Reshaping a minibinder for an Enterocloster bolteae VOC domain protein

A proline, its ring set in a loop between an aspartate and a glutamate a few residues to either side, marks this site on a VOC domain-containing protein from Enterocloster bolteae. All the structures and changes in binding described here come from calculation, not experiment.

Target sequence: MKEGSGLHHVALNVPDINKKMNLFKNVFGMAVTEIDGPDECPRQVWFDGGIQLISHPEDKGCSIAHIALTSRELKNYVTASEEFGADTLPRGENWLHFPDRLVIELMCEAENRSEVKSGQ

Starting 64-residue binder: QYRKLSPAELDAVAYDPEFVAWQRRRYGSGLAHLFSPEAAKHYDPEGLQKVRNRYRRDLEAAAQ

Structure prediction before any mutation:
Amino acid sequence: MKEGSGLHHVALNVPDINKKMNLFKNVFGMAVTEIDGPDECPRQVWFDGGIQLISHPEDKGCSIAHIALTSRELKNYVTASEEFGADTLPRGENWLHFPDRLVIELMCEAENRSEVKSGQ
Amino acid sequence: QYRKLSPAELDAVAYDPEFVAWQRRRYGSGLAHLFSPEAAKHYDPEGLQKVRNRYRRDLEAAAQ
Repeated sequence: MKEGSGLHHVALNVPDINKKMNLFKNVFGMAVTEIDGPDECPRQVWFDGGIQLISHPEDKGCSIAHIALTSRELKNYVTASEEFGADTLPRGENWLHFPDRLVIELMCEAENRSEVKSGQ
Repeated sequence: QYRKLSPAELDAVAYDPEFVAWQRRRYGSGLAHLFSPEAAKHYDPEGLQKVRNRYRRDLEAAAQ
């Protein structure tokens, strides 16, 4: 029996990341597991409840940026997704953009979450 | 079809304003976090090559 993908997290574009961070922490009781950017003005925040927040002040509303799925068979899913019409993105072949603008991040089980870090 | 670009050439593409603008139009403004200069620091060379080839095909098609 072939193993299916599981949900790892949902990434949300949010106009006020500090306000939304307080929402998930103080109302929904999630713990922050990682921050990208300065603590006082993050670019992104991850929670243990499977929520990723992405600062997107250009829009007034929230929207889904992408959904992350776990996989043991990354390359097979990429090939099948491309046959289903997905384009891969520059971040890596595990980033799939479908024609209706659904975006899937494939994560290998045992791999860390996909993130952008300022290294230099 | 399209030659494999060197690392320096790929860097030039990744930060090219026309390429960045094309990505935002092609994939939507809601993915700006994947196409920013900060994100470009972490692009995979093979992934970037594939997307650059799509960009070239779109440019050539528009020129017809």

That proline is the target's Pro90, and the binder's Tyr43, Leu48 and Val51 lie against it. Binder Arg26 and Arg54 form salt bridges with target Asp87, while binder Tyr27, Leu31, His33 and Leu34 reach the target's strands. Each step replaces binder residues in the running best and is compared with it.

What does Val51→Thr do in the binder's third helix?

Prediction: The variant ranks better and becomes the running best. Valine touches target Leu89 and Pro90, whereas threonine keeps only Pro90. Elsewhere, binder Tyr27 gains packing and a hydrogen bond with target Asp87, and binder His42 gains a backbone hydrogen bond to target Arg91. A similarly sized but more polar side chain may let its neighbours settle.

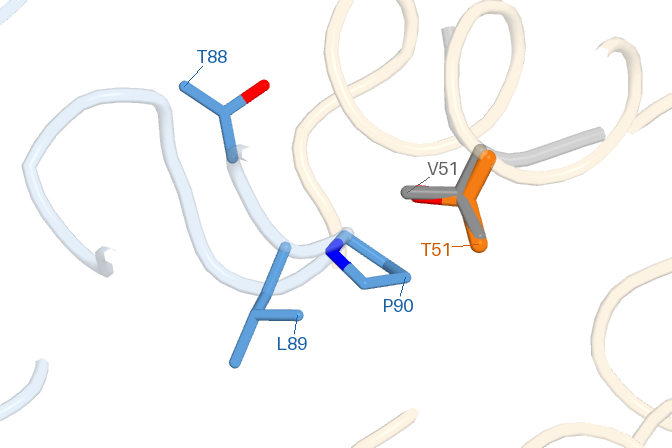
Val51→Thr beside Thr88, Leu89 and Pro90, with the old side chain gray, the new one orange and target residues blue. In every panel, a dashed line is a polar contact in that particular model; some don't hold up in repeat predictions, and the text doesn't count them.

How does the binder fare with His42→Gly in the loop, plus Gly47→Ser and Leu48→Val in the third helix?

Prediction: It is a poorer predicted binder, and the set is dropped. Serine adds contact with target Pro90 and Gly92 and a hydrogen bond to the Glu93 backbone, and valine still meets Pro90. However, glycine gives up histidine's hold on target Arg91, and binder Glu38 leaves target Arg43. The losses may outweigh the gains.

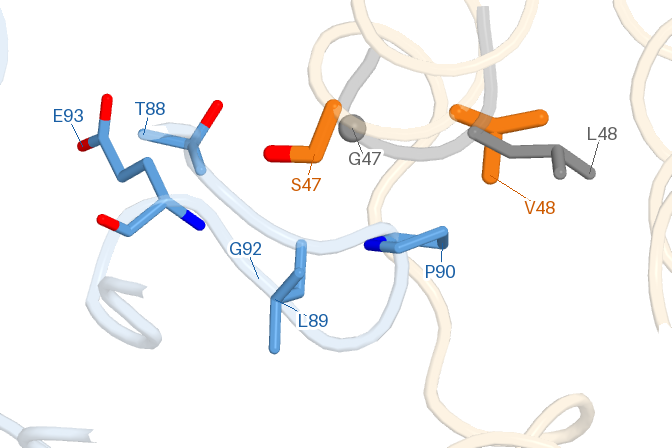
Gly47→Ser and Leu48→Val near target Leu89, Pro90, Gly92 and Glu93.

What follows from His42→Ser with Thr51→Gln?

Prediction: The pair is strongly disfavored by the calculation, which finds no reliable placement for the binder. Serine lacks the ring that rests against target Arg91, and glutamine may be too long for threonine's place beside Pro90. Either could be responsible.

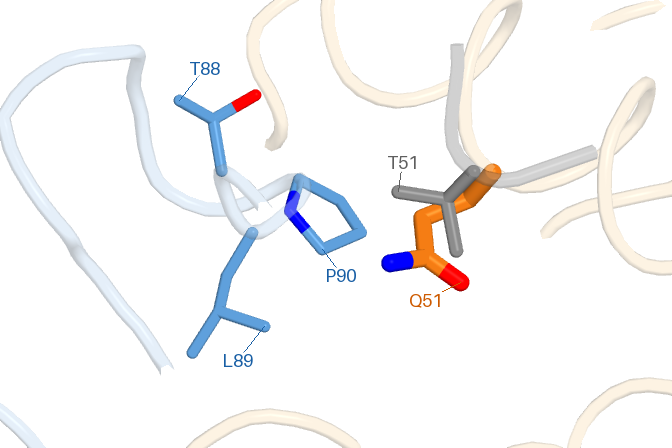
Thr51→Gln beside target Thr88, Leu89 and Pro90.

And Leu48→Val by itself?

Prediction: This ranks worse. Leucine lies against target Pro90, but the shorter valine only grazes it. Binder Phe35 picks up contact with the proline, apparently without making up for the lost reach.

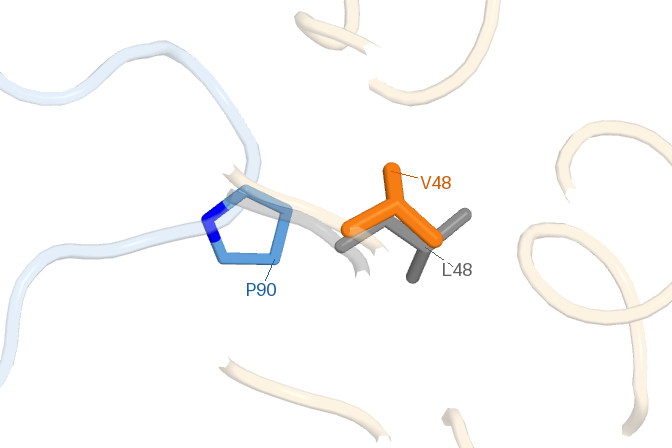
Leu48→Val next to target Pro90.

What happens with Arg25→Trp and Tyr27→Lys in the second helix, together with Leu31→Trp in the loop?

Prediction: The combination is predicted to be very damaging, and the binding geometry becomes uncertain. Lysine cannot reproduce tyrosine's broad contact with target Asp87, Leu89 and His97. Tryptophans might also crowd the place where Leu31 meets target Val103, or disturb the backbone hydrogen bond from position 25 to target Arg101.

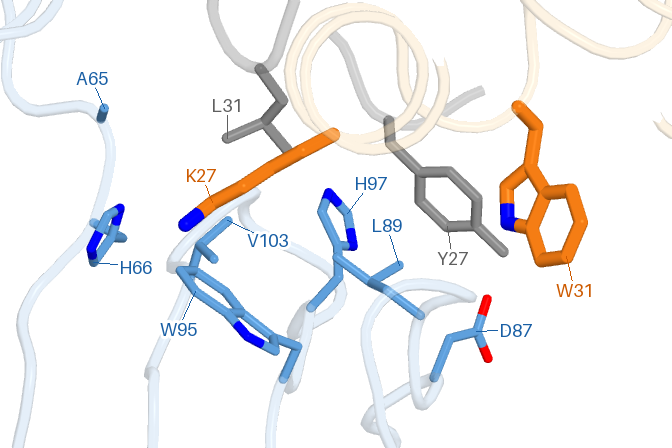
Tyr27→Lys and Leu31→Trp, laid onto the earlier pose, near target Asp87, Leu89, His97 and Val103.

How do the aromatic exchanges Tyr27→Phe and Tyr43→Trp turn out?

Prediction: They rank far worse, with no dependable model of the complex. Phenylalanine lacks the hydroxyl that can hydrogen bond to target Asp87, and tryptophan brings a larger ring to the loop position facing Pro90. Aromatic character alone seems insufficient at one or both positions.

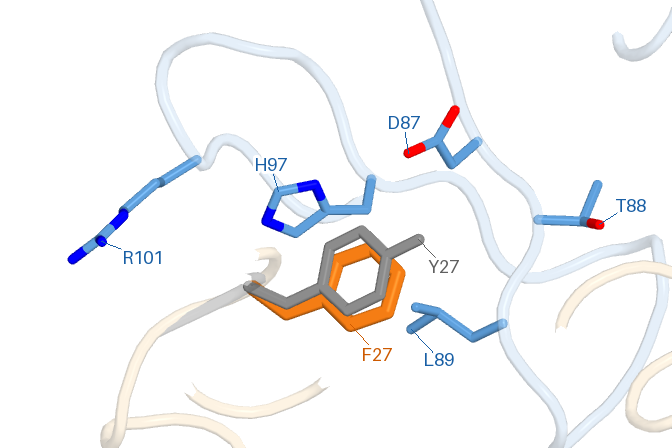
Tyr27→Phe among target Asp87, Leu89 and His97.

What is the effect of Arg26→His in the second helix with Asp44→Asn in the loop?

Prediction: The result is a much poorer predicted binder whose position is unresolved. Histidine is ill suited to keeping arginine's salt bridge with target Asp87. Asp44 bonds to target Pro90 backbone to backbone, which asparagine could also do, so any harm there may come through loop shape or charge.

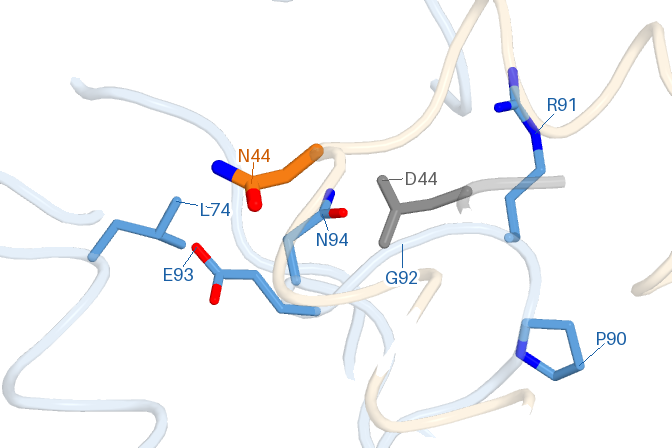
Asp44→Asn, laid onto the earlier pose, near target Pro90, Arg91 and Gly92.

Does Asn53→Phe, in the third helix, change anything?

Prediction: Yes, it is disfavored by the calculation. Neither side chain makes lasting contact with the target, so the interface does not explain the decline.

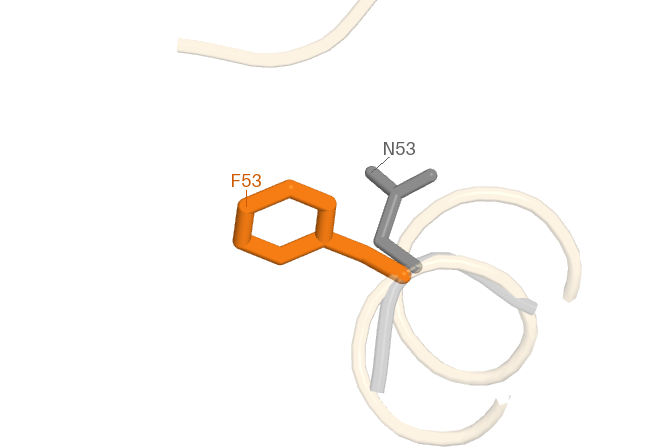
Asn53→Phe, with no target residue close enough to be drawn.

What comes of Arg25→Thr with Phe35→Gln?

Prediction: The design ranks far worse and cannot be placed with confidence. In the loop, Phe35 lies against target Leu89, a nonpolar contact that glutamine would serve poorly. Threonine, branched near its backbone, may also unsettle the helix where it bonds to target Arg101.

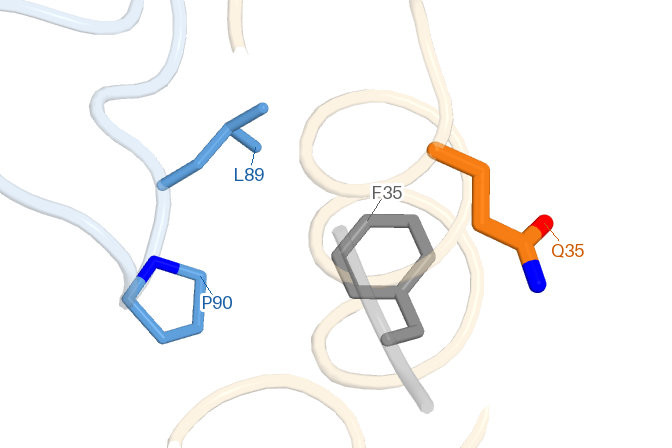
Phe35→Gln, laid onto the earlier pose, beside target Leu89 and Pro90.

How does the calculation treat His42→Asp, Asp44→Ser and Arg54→Lys together?

Prediction: They are strongly disfavored, leaving no trustworthy pose. In the third helix, Arg54 makes a salt bridge to target Asp87 and hydrogen bonds to Thr88. Lysine keeps the charge but lacks the forked group that suits both jobs. The loop replacements, facing target Arg91 and Pro90, could matter as much.

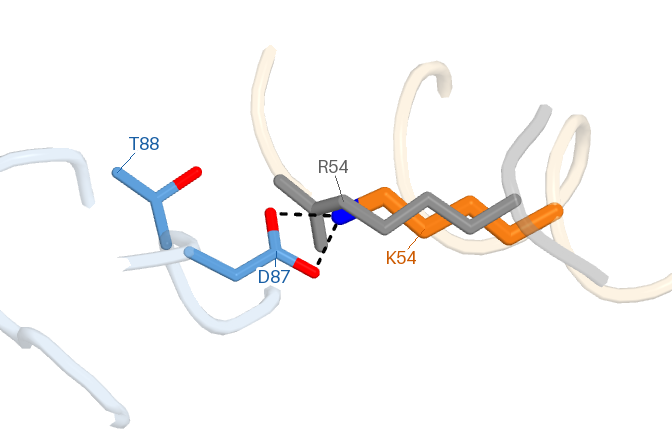
Arg54→Lys beside target Asp87 and Thr88.

What about Ser29→Val and Phe35→Met in the loop, with Leu48→Tyr?

Prediction: These are predicted to be highly damaging, and the model settles on no clear arrangement. Ser29 only brushes target His56, so valine has little contact to lose but may strain the loop. Methionine removes the ring against target Leu89, and tyrosine may be too bulky beside Pro90.

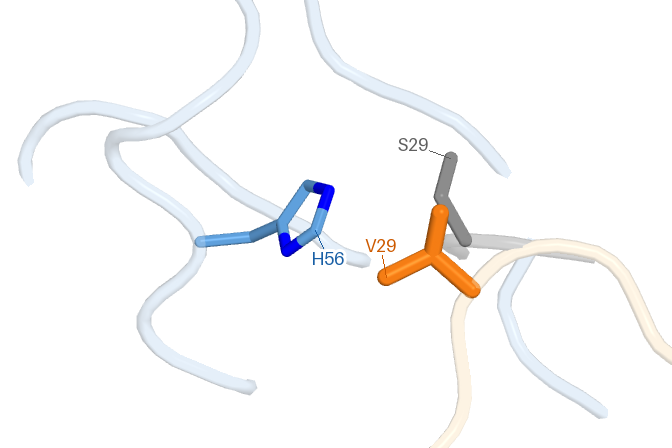
Ser29→Val, laid onto the earlier pose, near target His56.

Where do Arg25→Gln, Phe35→Tyr and Leu48→Gln leave the design?

Prediction: It ranks far worse, again without a convincing fit. Polar groups replace purely nonpolar side chains facing target Leu89 and Pro90, which may be costly. Any effect on the backbone bond from position 25 to target Arg101 cannot be separated out.

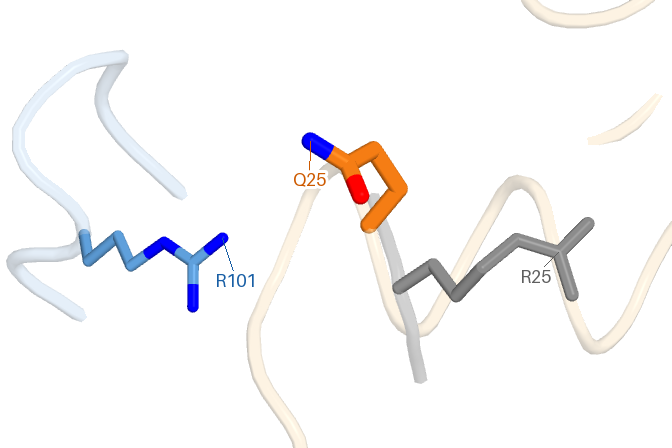
Arg25→Gln near target Arg101.

What if Gln23→Met, in the second helix, accompanies Gly47→Ser and Leu48→Val?

Prediction: This is a better predicted binder, and all three replacements carry forward. Glutamine hardly reaches target Pro90, whereas methionine rests against it. Serine again meets target Pro90 and Gly92 and bonds to the Glu93 backbone, and valine keeps Pro90, although binder His33 loses a hydrogen bond to target His66. Fuller enclosure of the proline may help. The earlier serine and valine variant also had Gly42, so methionine cannot take sole credit.

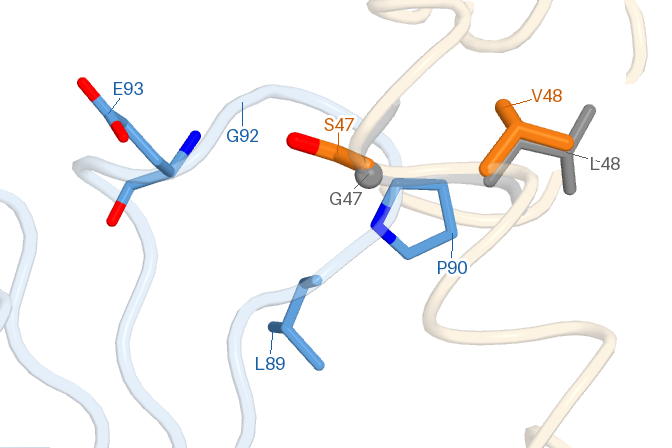
Gly47→Ser and Leu48→Val beside target Leu89, Pro90, Gly92 and Glu93.

How does His42→Gly fare alongside Arg52→Tyr in the third helix?

Prediction: The pair is favored by the calculation and joins the running best. Glycine again surrenders most contact with target Arg91, and neither residue at position 52 steadily touches the target. Binder Phe35 gains contact with target Leu89, but the contacts explain little. Gly42 has now appeared in both a loss and a gain, so its company seems to matter.

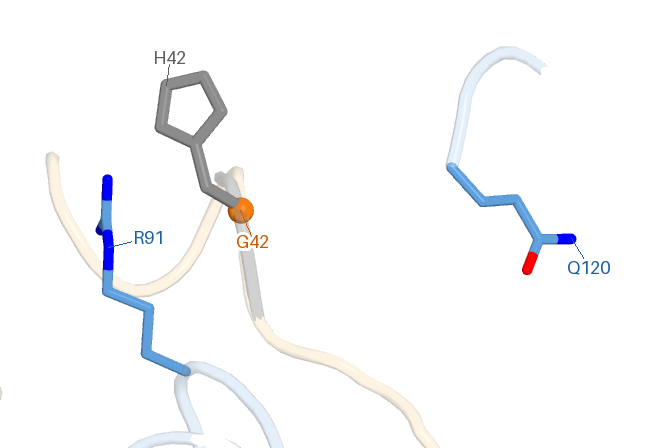
His42→Gly near target Arg91 and Gln120.

What does Tyr43→Glu do on its own?

Prediction: It ranks far worse. Tyrosine now lies against target Pro90 and Arg91, while glutamate keeps only Pro90. Binder Phe35 also leaves target Leu89, although binder Ala39 gains a backbone hydrogen bond to Arg91. A broad ring seems to suit this surface better than a negative charge, even beside an arginine.

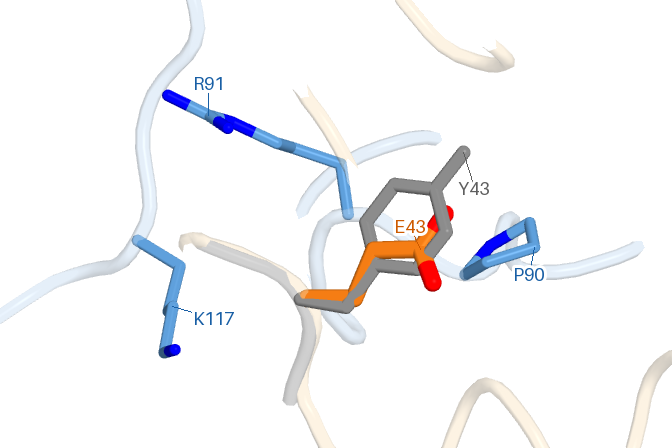
Tyr43→Glu near target Pro90, Arg91 and Lys117.

What results from Arg26→Lys with Phe35→Leu?

Prediction: The pair is predicted to be advantageous, and both are kept. Lysine gives up the salt bridge with target Asp87, and leucine retains Pro90 but not Leu89. Meanwhile, binder His33 gains packing and a hydrogen bond with target His66. The smaller side chains may let the loop sit better against the strands.

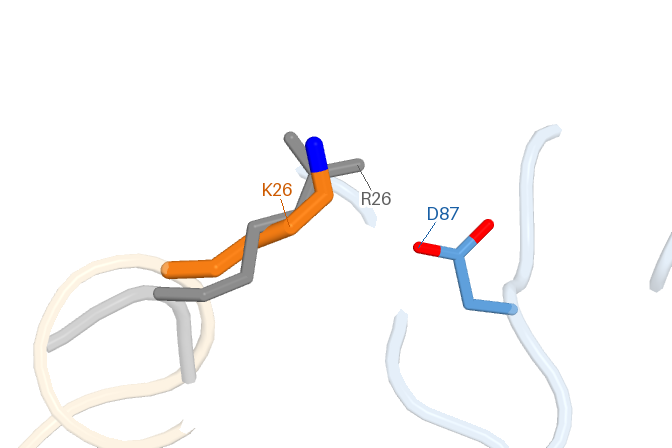
Arg26→Lys near target Asp87.

How do Tyr43→Phe and Arg54→Met perform?

Prediction: They make a much poorer predicted binder. Phenylalanine keeps target Pro90, but uncharged methionine loses the salt bridge to Asp87 and the hydrogen bond to the Thr88 backbone. Binder Tyr27 shifts its hydrogen bonding from target Asp87 and His97 to Thr88, while binder Lys26 pairs with Asp87. Disruption of this polar network is the likelier cause, though it is not isolated.

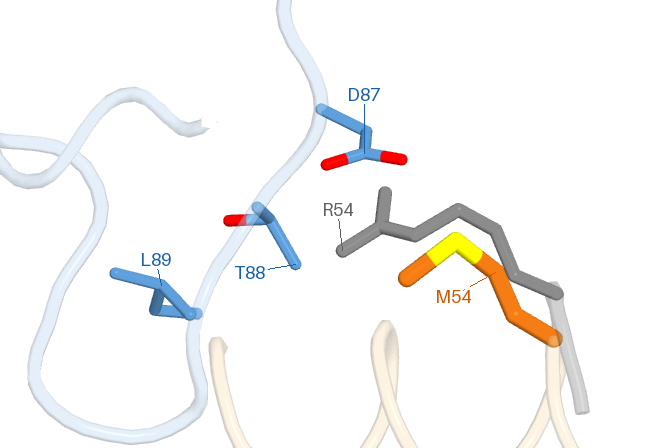
Arg54→Met beside target Asp87, Thr88 and Leu89.

And Arg54→Met with Ala39→Asn in the loop?

Prediction: This too ranks far worse, and the binder's placement is in doubt. Ala39 only skims target Arg91, whereas Arg54 is closely engaged with Asp87 and Thr88. The shared methionine points toward the loss of arginine, without clearing asparagine.

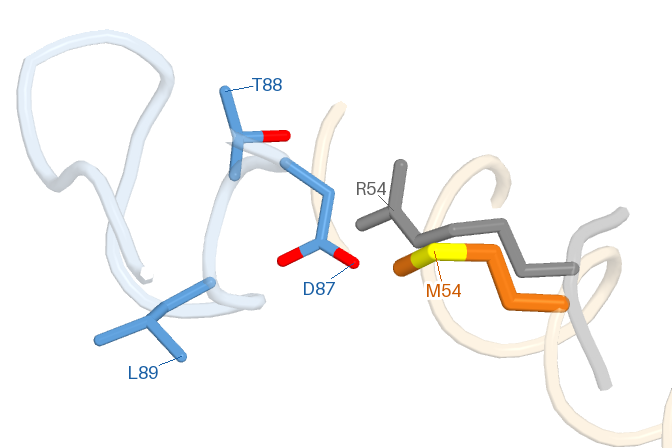
Arg54→Met near target Asp87 and Thr88.

The overall best carries Gln23→Met, Arg26→Lys, Phe35→Leu, His42→Gly, Gly47→Ser, Leu48→Val, Val51→Thr and Arg52→Tyr. It ranks far better than the start, and its interface is modelled with confidence.

Final sequence: QYRKLSPAELDAVAYDPEFVAWMRRKYGSGLAHLLSPEAAKGYDPESVQKTYNRYRRDLEAAAQ

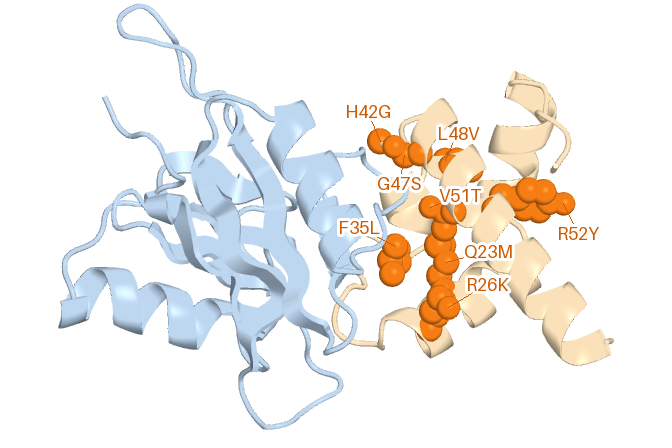
The final complex, with the target pale blue, the binder pale orange and side chains that differ from the start as orange spheres.

The predictions favor a binder that surrounds target Pro90 with nonpolar Met23 and Leu35, the ring of Tyr43, and small Ser47 and Thr51, supported by a backbone hydrogen bond from Asp44. At target Asp87 they favor hydrogen-bonding Tyr27 and positively charged Arg54, while the salt bridge from position 26 appears dispensable. The best design also keeps binder Leu31, His33 and Leu34 against target Val103, His66 and Trp95 respectively, Lys50 paired with target Glu82, and backbone hydrogen bonds from Arg25 and Gly30 to target Arg101 and Asn13.

The clearest things to avoid are glutamate at binder position 43, phenylalanine at 53 and shortening Leu48 to valine on its own. Every variant replacing Arg25, Tyr27 or Arg54 also ranks far worse, so the predictions favor keeping them, though each was changed only alongside other residues.